Ranking nanobody variants against a head-tail adaptor

The target is the head-tail adaptor from Rhodobacterales: MQSGKLQHRIDLQRQTETLGPGRVPVQTWATYASGRADLRQAGVSEFLTTYGEGVTNNAVFLLRWLPGVSVADRVLHGGKVWNIVAIAEIGRRKGLELRVVAA

The binder starts as this nanobody, numbered sequentially along its chain: EVQLVESGGGLVQPGGSLRLSCAASGRTLSTISMAWYRQAPGKGRELVAGIYYSGIINYADSVKGRFTISRDNAKNTLYLQMNSLRPEDTAVYYCAALEPPFSDDDDGIKPVKTYWGQGTLVTVSS

Computed backbone of the complex, before any changes:
């Protein structure tokens, strides 16, 4: 993975549970990792990002290997929250592909 | 390394307001994610509010609607506006920078390392 392609800054977040008022469980998102990723458009996504808010459904983030990322985590990028729908390892612990949808 | 200095704490009556400031040096705040944590006596630190590199903001449920996190990139300063303060808000408040370790050649994604300020005491009492 070429370093020059990792232009997009992202945060990876995971939910933690705390007890709220009346001992009701509440979830709080906390950033556990941050860094750079390549953003690839899934067909129409780059075009729609240019012309329409909220119409971008899918994107692909490519990042260096990081153990422990799960589909329960989320990505923060570009003022948007992205839910992870699929994770694929690239090579032998060289990278990760995160397929995401806008929240 | 980033250095963080909090200010603005003090004694305030219930229902009052305070504005906490966190001046940062060593890094530009616009390049990192920041948060406010607090620690009441005998308890662990808990997240109060976060403002992230992407522009997303989140709050603990206990402070939603009363506290507002913001930053001023020109002044390299993080703020926490605290309104409608309650005795339960009494704590030492800490500014935190959520930064992965980077080198010049490291374009990867890394677990964040949290850098802490010294804290500023907020006491809410009549």
């Amino acid at each position: 993975m070429q370093s020059g392609k990792l232009q997009h800054r992202i945060d990876l977040q995971r939910q933690t549970e705390t007890l709220g008022p009346g001992r009701v469980p509440v979830q709080t998102w906390a950033t556990y990792a941050s860094g750079r990723a390549d953003l690839r458009q899934a067909g129409v996504s780059e075009f729609l990002t240019t012309y329409g808010e909220g119409v971008t459904n899918n994107a692909v983030f490519l990042l260096r290997w990081l153990p422990g990322v799960s589909v329960a985590d989320r990505v923060l990028h570009g003022g948007k929250v992205w839910n992870i729908v699929a994770i694929a390892e690239i090579g032998r612990r060289k990278g990760l592909e995160l397929r995401v949808v806008a929240a | 390394e980033v250095q963080l200095v909090e200010s603005g704490g003090g004694l305030v009556q219930p229902g009052g307001s305070l504005r906490l400031s966190c001046a940062a040096s060593g890094r530009t705040l616009s390049t990192i994610s920041m948060a406010w944590y607090r620690q009441a006596p005998g308890k662990g630190r808990e997240l109060v509010a976060g403002i992230y590199y992407s522009g997303i903001i989140n709050y603990a449920d206990s402070v939603k609607g009363r506290f507002t996190i913001s930053r001023d990139n020109a002044k390299n300063t993080l703020y926490l506006q605290m309104n409608s303060l309650r005795p339960e808000d009494t704590a030492v408040y800490y500014c935190a920078a959520l930064e992965p370790p980077f080198s010049d050649d490291d374009d990867g994604i890394k677990p964040v390392k949290t850098y802490w300020g010294q804290g500023t005491l907020v006491t809410v009492s009549s």

All structures and binding changes here come from computation on predicted interfaces, and none is measured.

Problem: What happens when G108→W puts a tryptophan into the binder's CDR3?

Solution: The variant is predicted to bind far worse. G108 makes a backbone-to-backbone hydrogen bond with target R36, whereas with tryptophan the binder has no reliable placement. Backbones this close probably leave little room for a large ring. G108 stays.

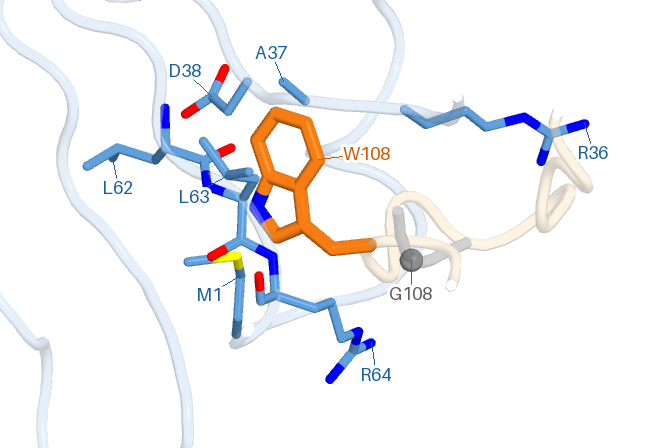
G108→W overlaid on the earlier pose near target R36, L63 and R64, with the old side chain gray, the new one orange and target residues blue. Dashes in these pictures mark polar contacts in a single prediction; a bond that most other predictions lack is treated as absent in the text.

Problem: How does K110→P, also in CDR3, affect binding?

Solution: It is predicted to be very harmful. The backbone of K110 pairs with that of target S34, and the proline variant cannot be docked with confidence. Proline lacks an amide hydrogen and restricts the backbone, and either property could spoil pairing with a strand. The substitution is dropped.

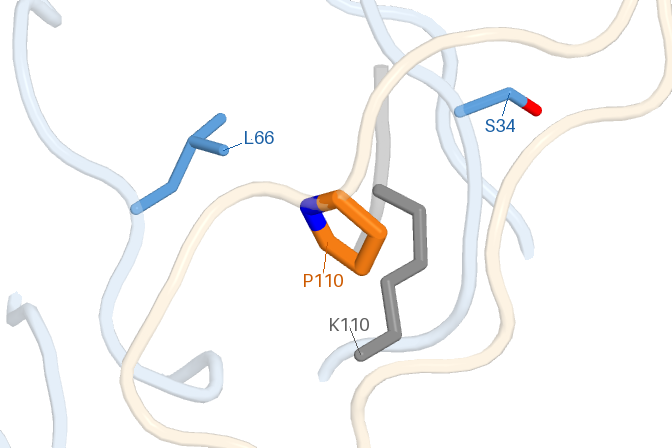
K110→P overlaid on the earlier pose beside target S34 and L66.

Problem: What does Y53→E do in CDR2?

Solution: It is predicted to impair binding. Y53 rests against target R9, and with glutamate the binding mode becomes uncertain. An acid might seem a natural partner for arginine, but the broad face of a ring appears to suit this spot better. The tyrosine remains.

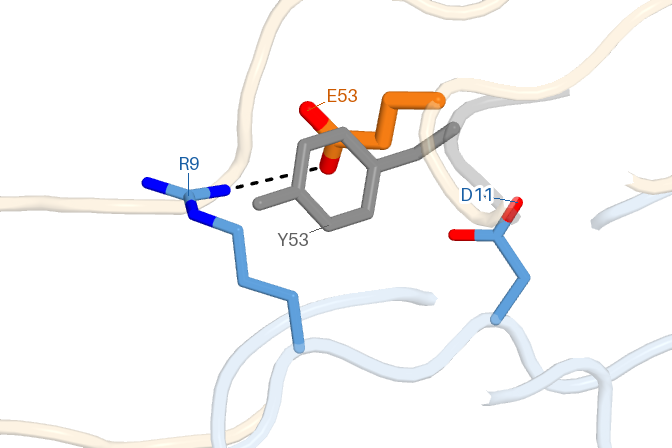
Y53→E with target R9 and D11.

Problem: Does I56→Y, further along CDR2, help or hurt?

Solution: It is predicted to be helpful. I56 lies against target L76, G79 and K80, and tyrosine keeps these neighbours while also reaching V81. Elsewhere, binder L98 gains contact with target T31. The longer, flatter side chain plausibly covers more of this partly nonpolar surface. This variant becomes the working design.

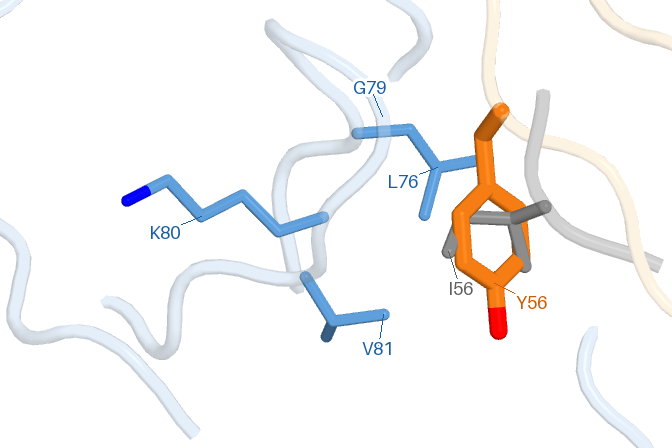
I56→Y with target L76, G79, K80 and V81.

Problem: What comes of adding one carbon in CDR3 with V112→I?

Solution: The step is predicted to be neutral. Either residue touches target T31, Y32 and A33 and pairs with the Y32 backbone, a bond that needs no particular side chain. Binder P100 gains contact with target S34, while binder L98 loses target T31. The working design keeps valine.

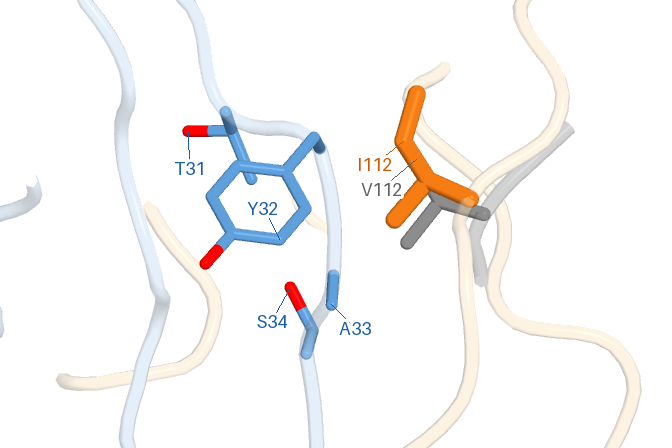
V112→I beside target T31, Y32, A33 and S34.

Problem: How do K110→H and P111→F fare together in CDR3?

Solution: The pair is predicted to improve binding. H110 preserves the backbone bond to target S34. Where P111 only grazes target Y32, A33 and L66, F111 settles against Y32, L66 and P67, although binder V112 loses target T31. Covering this hydrophobic patch with a ring is a likely explanation, but neither substitution is tested alone, so the credit cannot be divided. Both are carried forward.

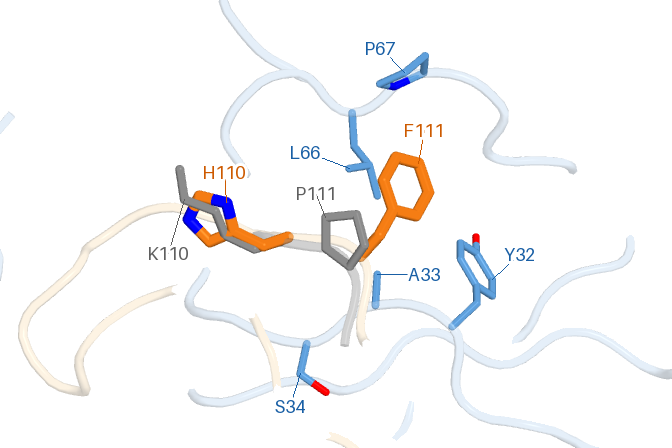
K110→H and P111→F with target Y32, S34, L66 and P67.

Problem: What if Y52→L in CDR2 accompanies D107→I in CDR3?

Solution: The combination is predicted to be strongly deleterious. In the working design, Y52 contacts target L76 and D107 contacts target L6, but the variant yields no dependable complex. Nonpolar neighbours do not guarantee that an aliphatic replacement will fit. Either substitution could be responsible, and neither is kept.

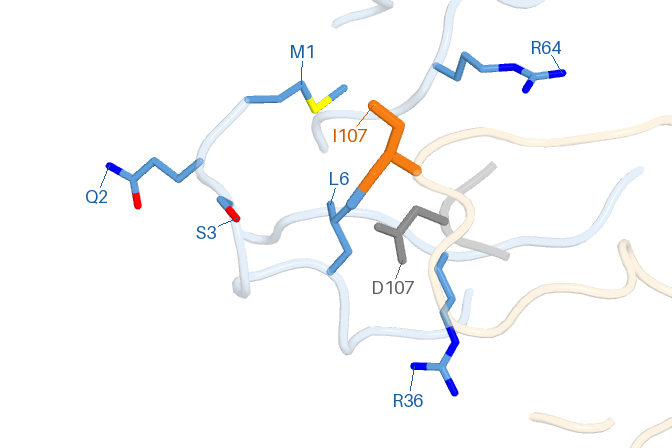
D107→I with target S3, L6, R36 and R64.

Problem: How does the binder respond to D104→W in CDR3?

Solution: It is predicted to bind much worse. D104 forms a salt bridge with target R9 and a backbone hydrogen bond to target R36. The variant adopts a different pose, with W104 against target I10, L12, A33, S34, G35, L63, R64 and L66, and hydrogen bonded to the backbones of S34 and R36. Much of that surface is otherwise covered by binder I109, so tryptophan may win its contacts by displacing a better arrangement. D104 is retained.

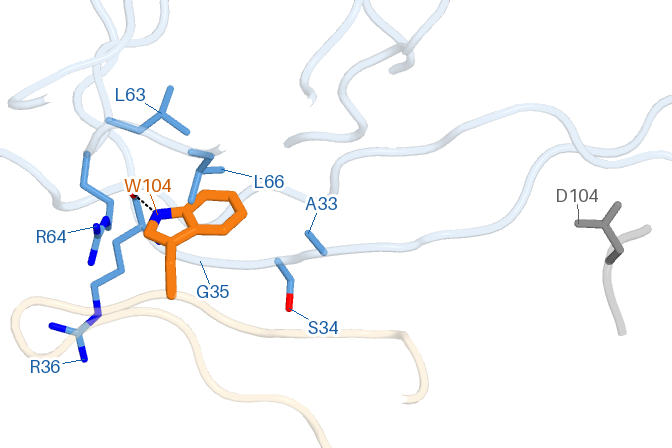
D104→W near target S34, R36, L63 and L66, with the old binder overlaid on the new pose.

Problem: What is the effect of adjacent CDR3 prolines, F111→P and V112→P?

Solution: They are predicted to impair binding severely. F111 covers target Y32, L66 and P67, and V112 pairs with the target Y32 backbone, while the variant's placement is unreliable. Earlier designs accommodate proline at 111, so suspicion falls on disrupted strand pairing at 112, though this step does not isolate it. Both substitutions are set aside.

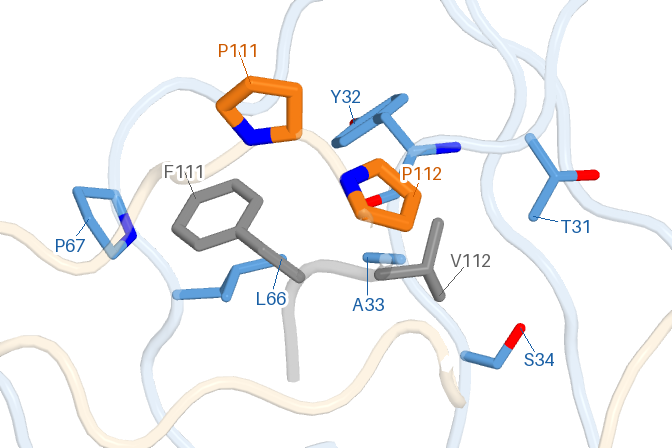
F111→P and V112→P overlaid on the earlier pose near target Y32, A33, L66 and P67.

Problem: Turning to CDR1, what does S33→Y do?

Solution: It is predicted to be highly harmful. Binder S33 hydrogen bonds to target D11, and with tyrosine no convincing complex emerges. Both side chains carry a hydroxyl, but tyrosine holds it much farther out, probably too far for this partner and with too much bulk. Serine stays.

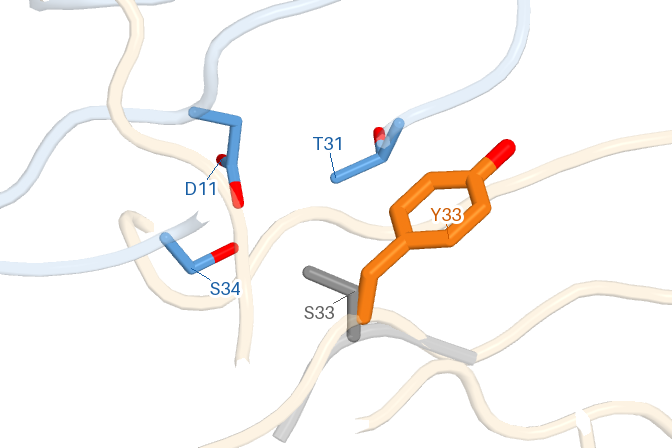
S33→Y overlaid on the earlier pose near target D11, T31 and S34.

Problem: What follows from combining S30→W in CDR1 with I109→K in CDR3?

Solution: This variant is predicted to bind far worse. S30 only brushes target R9, whereas I109 nestles among target I10, L12, A33, S34, G35, L63 and L66. After the substitutions, the binder's position is in doubt. Burying a charge in that hydrophobic patch is the likelier cause, though the tryptophan may contribute. The working design is unchanged.

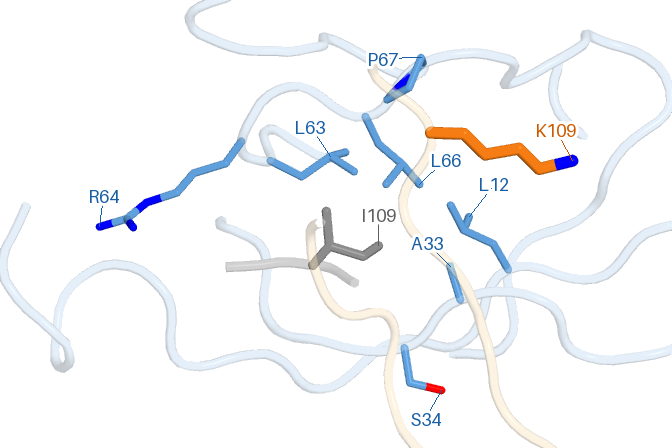
I109→K overlaid on the earlier pose among target L12, A33, L63 and L66.

Problem: What if CDR3 gains one acid and loses another, through L98→E and D107→F?

Solution: The exchange is predicted to be very deleterious. L98 leans on target T31 and D107 on target L6, and the variant offers no trustworthy contacts to compare. A charge may be unwelcome at 98, or a bulky ring at 107, or both. Neither is adopted.

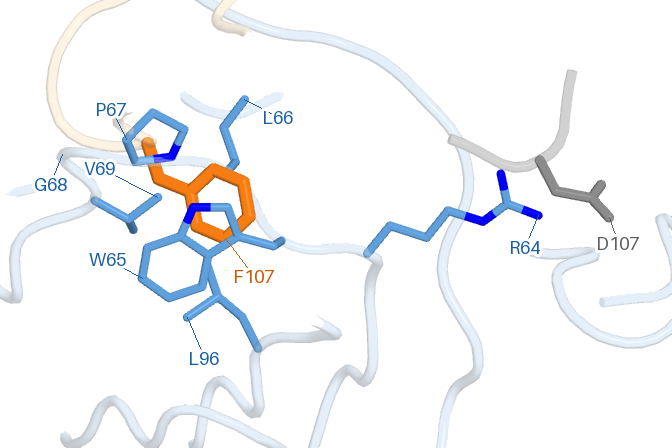
D107→F overlaid on the earlier pose near target R64, W65, L66 and P67.

Problem: What does shortening a CDR3 side chain with E99→A do?

Solution: It is predicted to be beneficial. Neither residue makes a consistent contact with the target, so direct contacts do not explain the result. Elsewhere, binder D105 gains a salt bridge with target R36, and target T31 touches binder V112 in place of L98. Removing the glutamate may let the loop settle differently. A99 joins the working design.

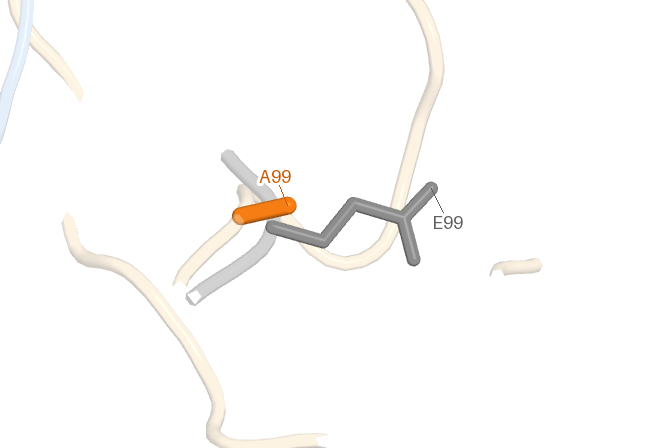
E99→A, with no target residue close enough to be drawn.

Problem: How does S30→Y fare in CDR1?

Solution: It is predicted to be harmless, with no clear gain. Serine and tyrosine both hydrogen bond to target R9 through their backbone, which probably explains why the side chain matters little. The working design keeps S30.

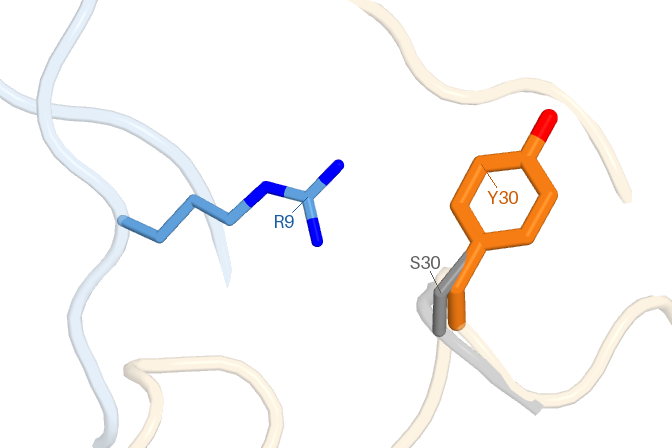
S30→Y beside target R9.

Problem: What happens when S54→K brings a lysine into CDR2?

Solution: The substitution is predicted to impair binding greatly. S54 fits against target I10 and L76, bonds to target D11 through both backbone and side chain, and also bonds to the L76 backbone. The lysine variant has no well-defined binding mode. A long, charged side chain presumably cannot reproduce this compact network, and S54 remains.

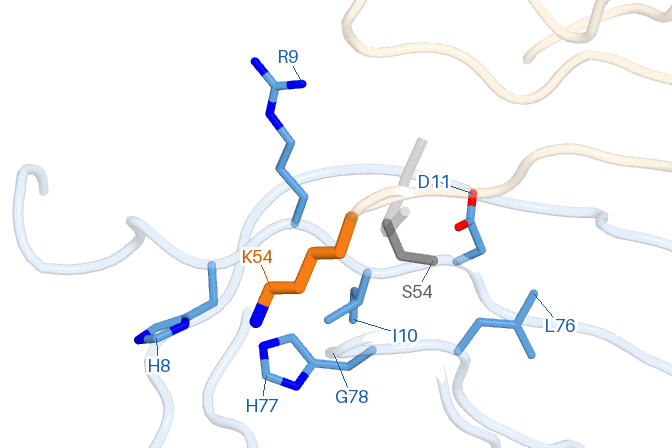
S54→K overlaid on the earlier pose near target I10, D11 and L76.

Problem: How does the small polar replacement D107→T fare in CDR3?

Solution: It is predicted to be strongly harmful. In the working design, D107 hydrogen bonds to target S3 and the backbone of target G4 while touching L6. With threonine, the complex becomes uncertain. Here position 107 changes alone, which suggests that aspartate's shape or carboxylate matters and fits the earlier pairs containing isoleucine or phenylalanine. D107 stays.

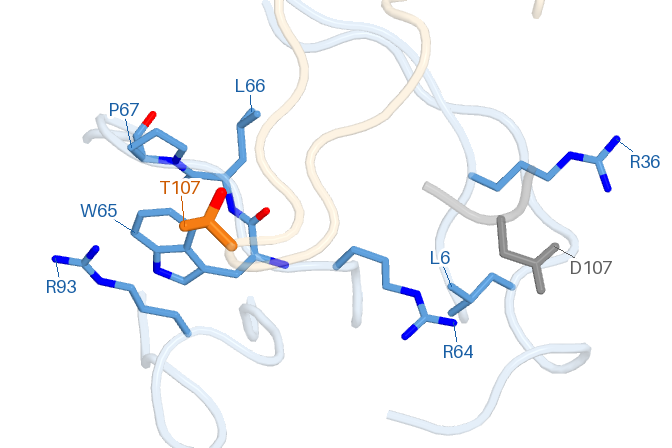
D107→T overlaid on the earlier pose near target L6, R36 and R64.

Problem: With A99, H110 and F111 now in CDR3, what does V112→I do?

Solution: It is again predicted to be neutral. Both residues contact target T31, Y32 and A33 and keep the backbone bond with Y32. The extra carbon appears to find nothing new to cover, and valine is kept.

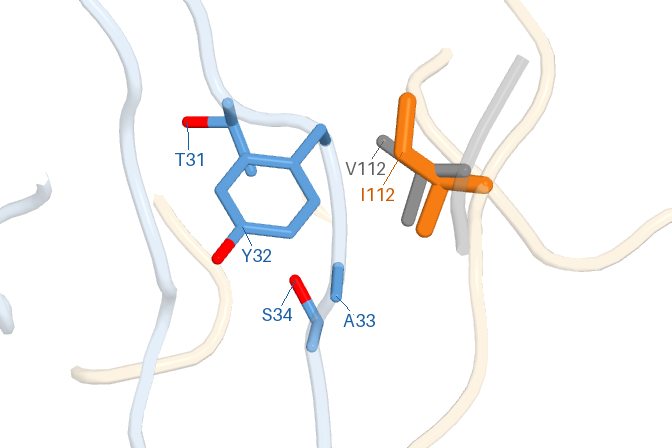
V112→I with target T31, Y32, A33 and S34.

The best design of the series carries I56→Y, E99→A, K110→H and P111→F. It has a confidently modelled interface and is predicted to bind far better than the start: EVQLVESGGGLVQPGGSLRLSCAASGRTLSTISMAWYRQAPGKGRELVAGIYYSGYINYADSVKGRFTISRDNAKNTLYLQMNSLRPEDTAVYYCAALAPPFSDDDDGIHFVKTYWGQGTLVTVSS

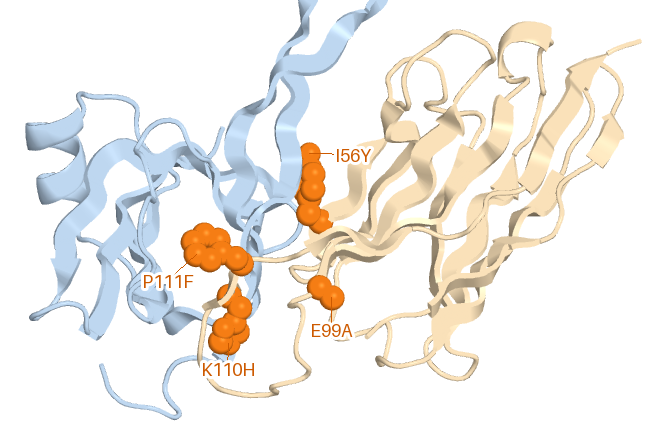
The whole final complex, with the target pale blue, the binder pale orange and the side chains that differ from the start as orange spheres.

What, then, does this target want from a binder? The predictions favor a CDR3 that runs along a target strand, with binder positions 108, 110 and 112 pairing with the backbones of target R36, S34 and Y32. That stretch does best with glycine at 108, a hydrophobic isoleucine at 109, and histidine at 110 together with an aromatic residue at 111 over target Y32, L66 and P67. Valine and isoleucine serve about equally at 112. Aspartate is favored at 107, and alanine over glutamate at 99, apparently for indirect reasons.

In the other loops, the predictions favor small serines at binder positions 33 and 54 to hydrogen bond with target D11, and tyrosines at 53 and 56 to cover target R9 and the surface around L76, which binder Y52 also touches. They disfavor proline where the backbone pairs, long or bulky side chains at 33, 54 and 108, an acid at 53, tryptophan at 104 and probably a charge at 109.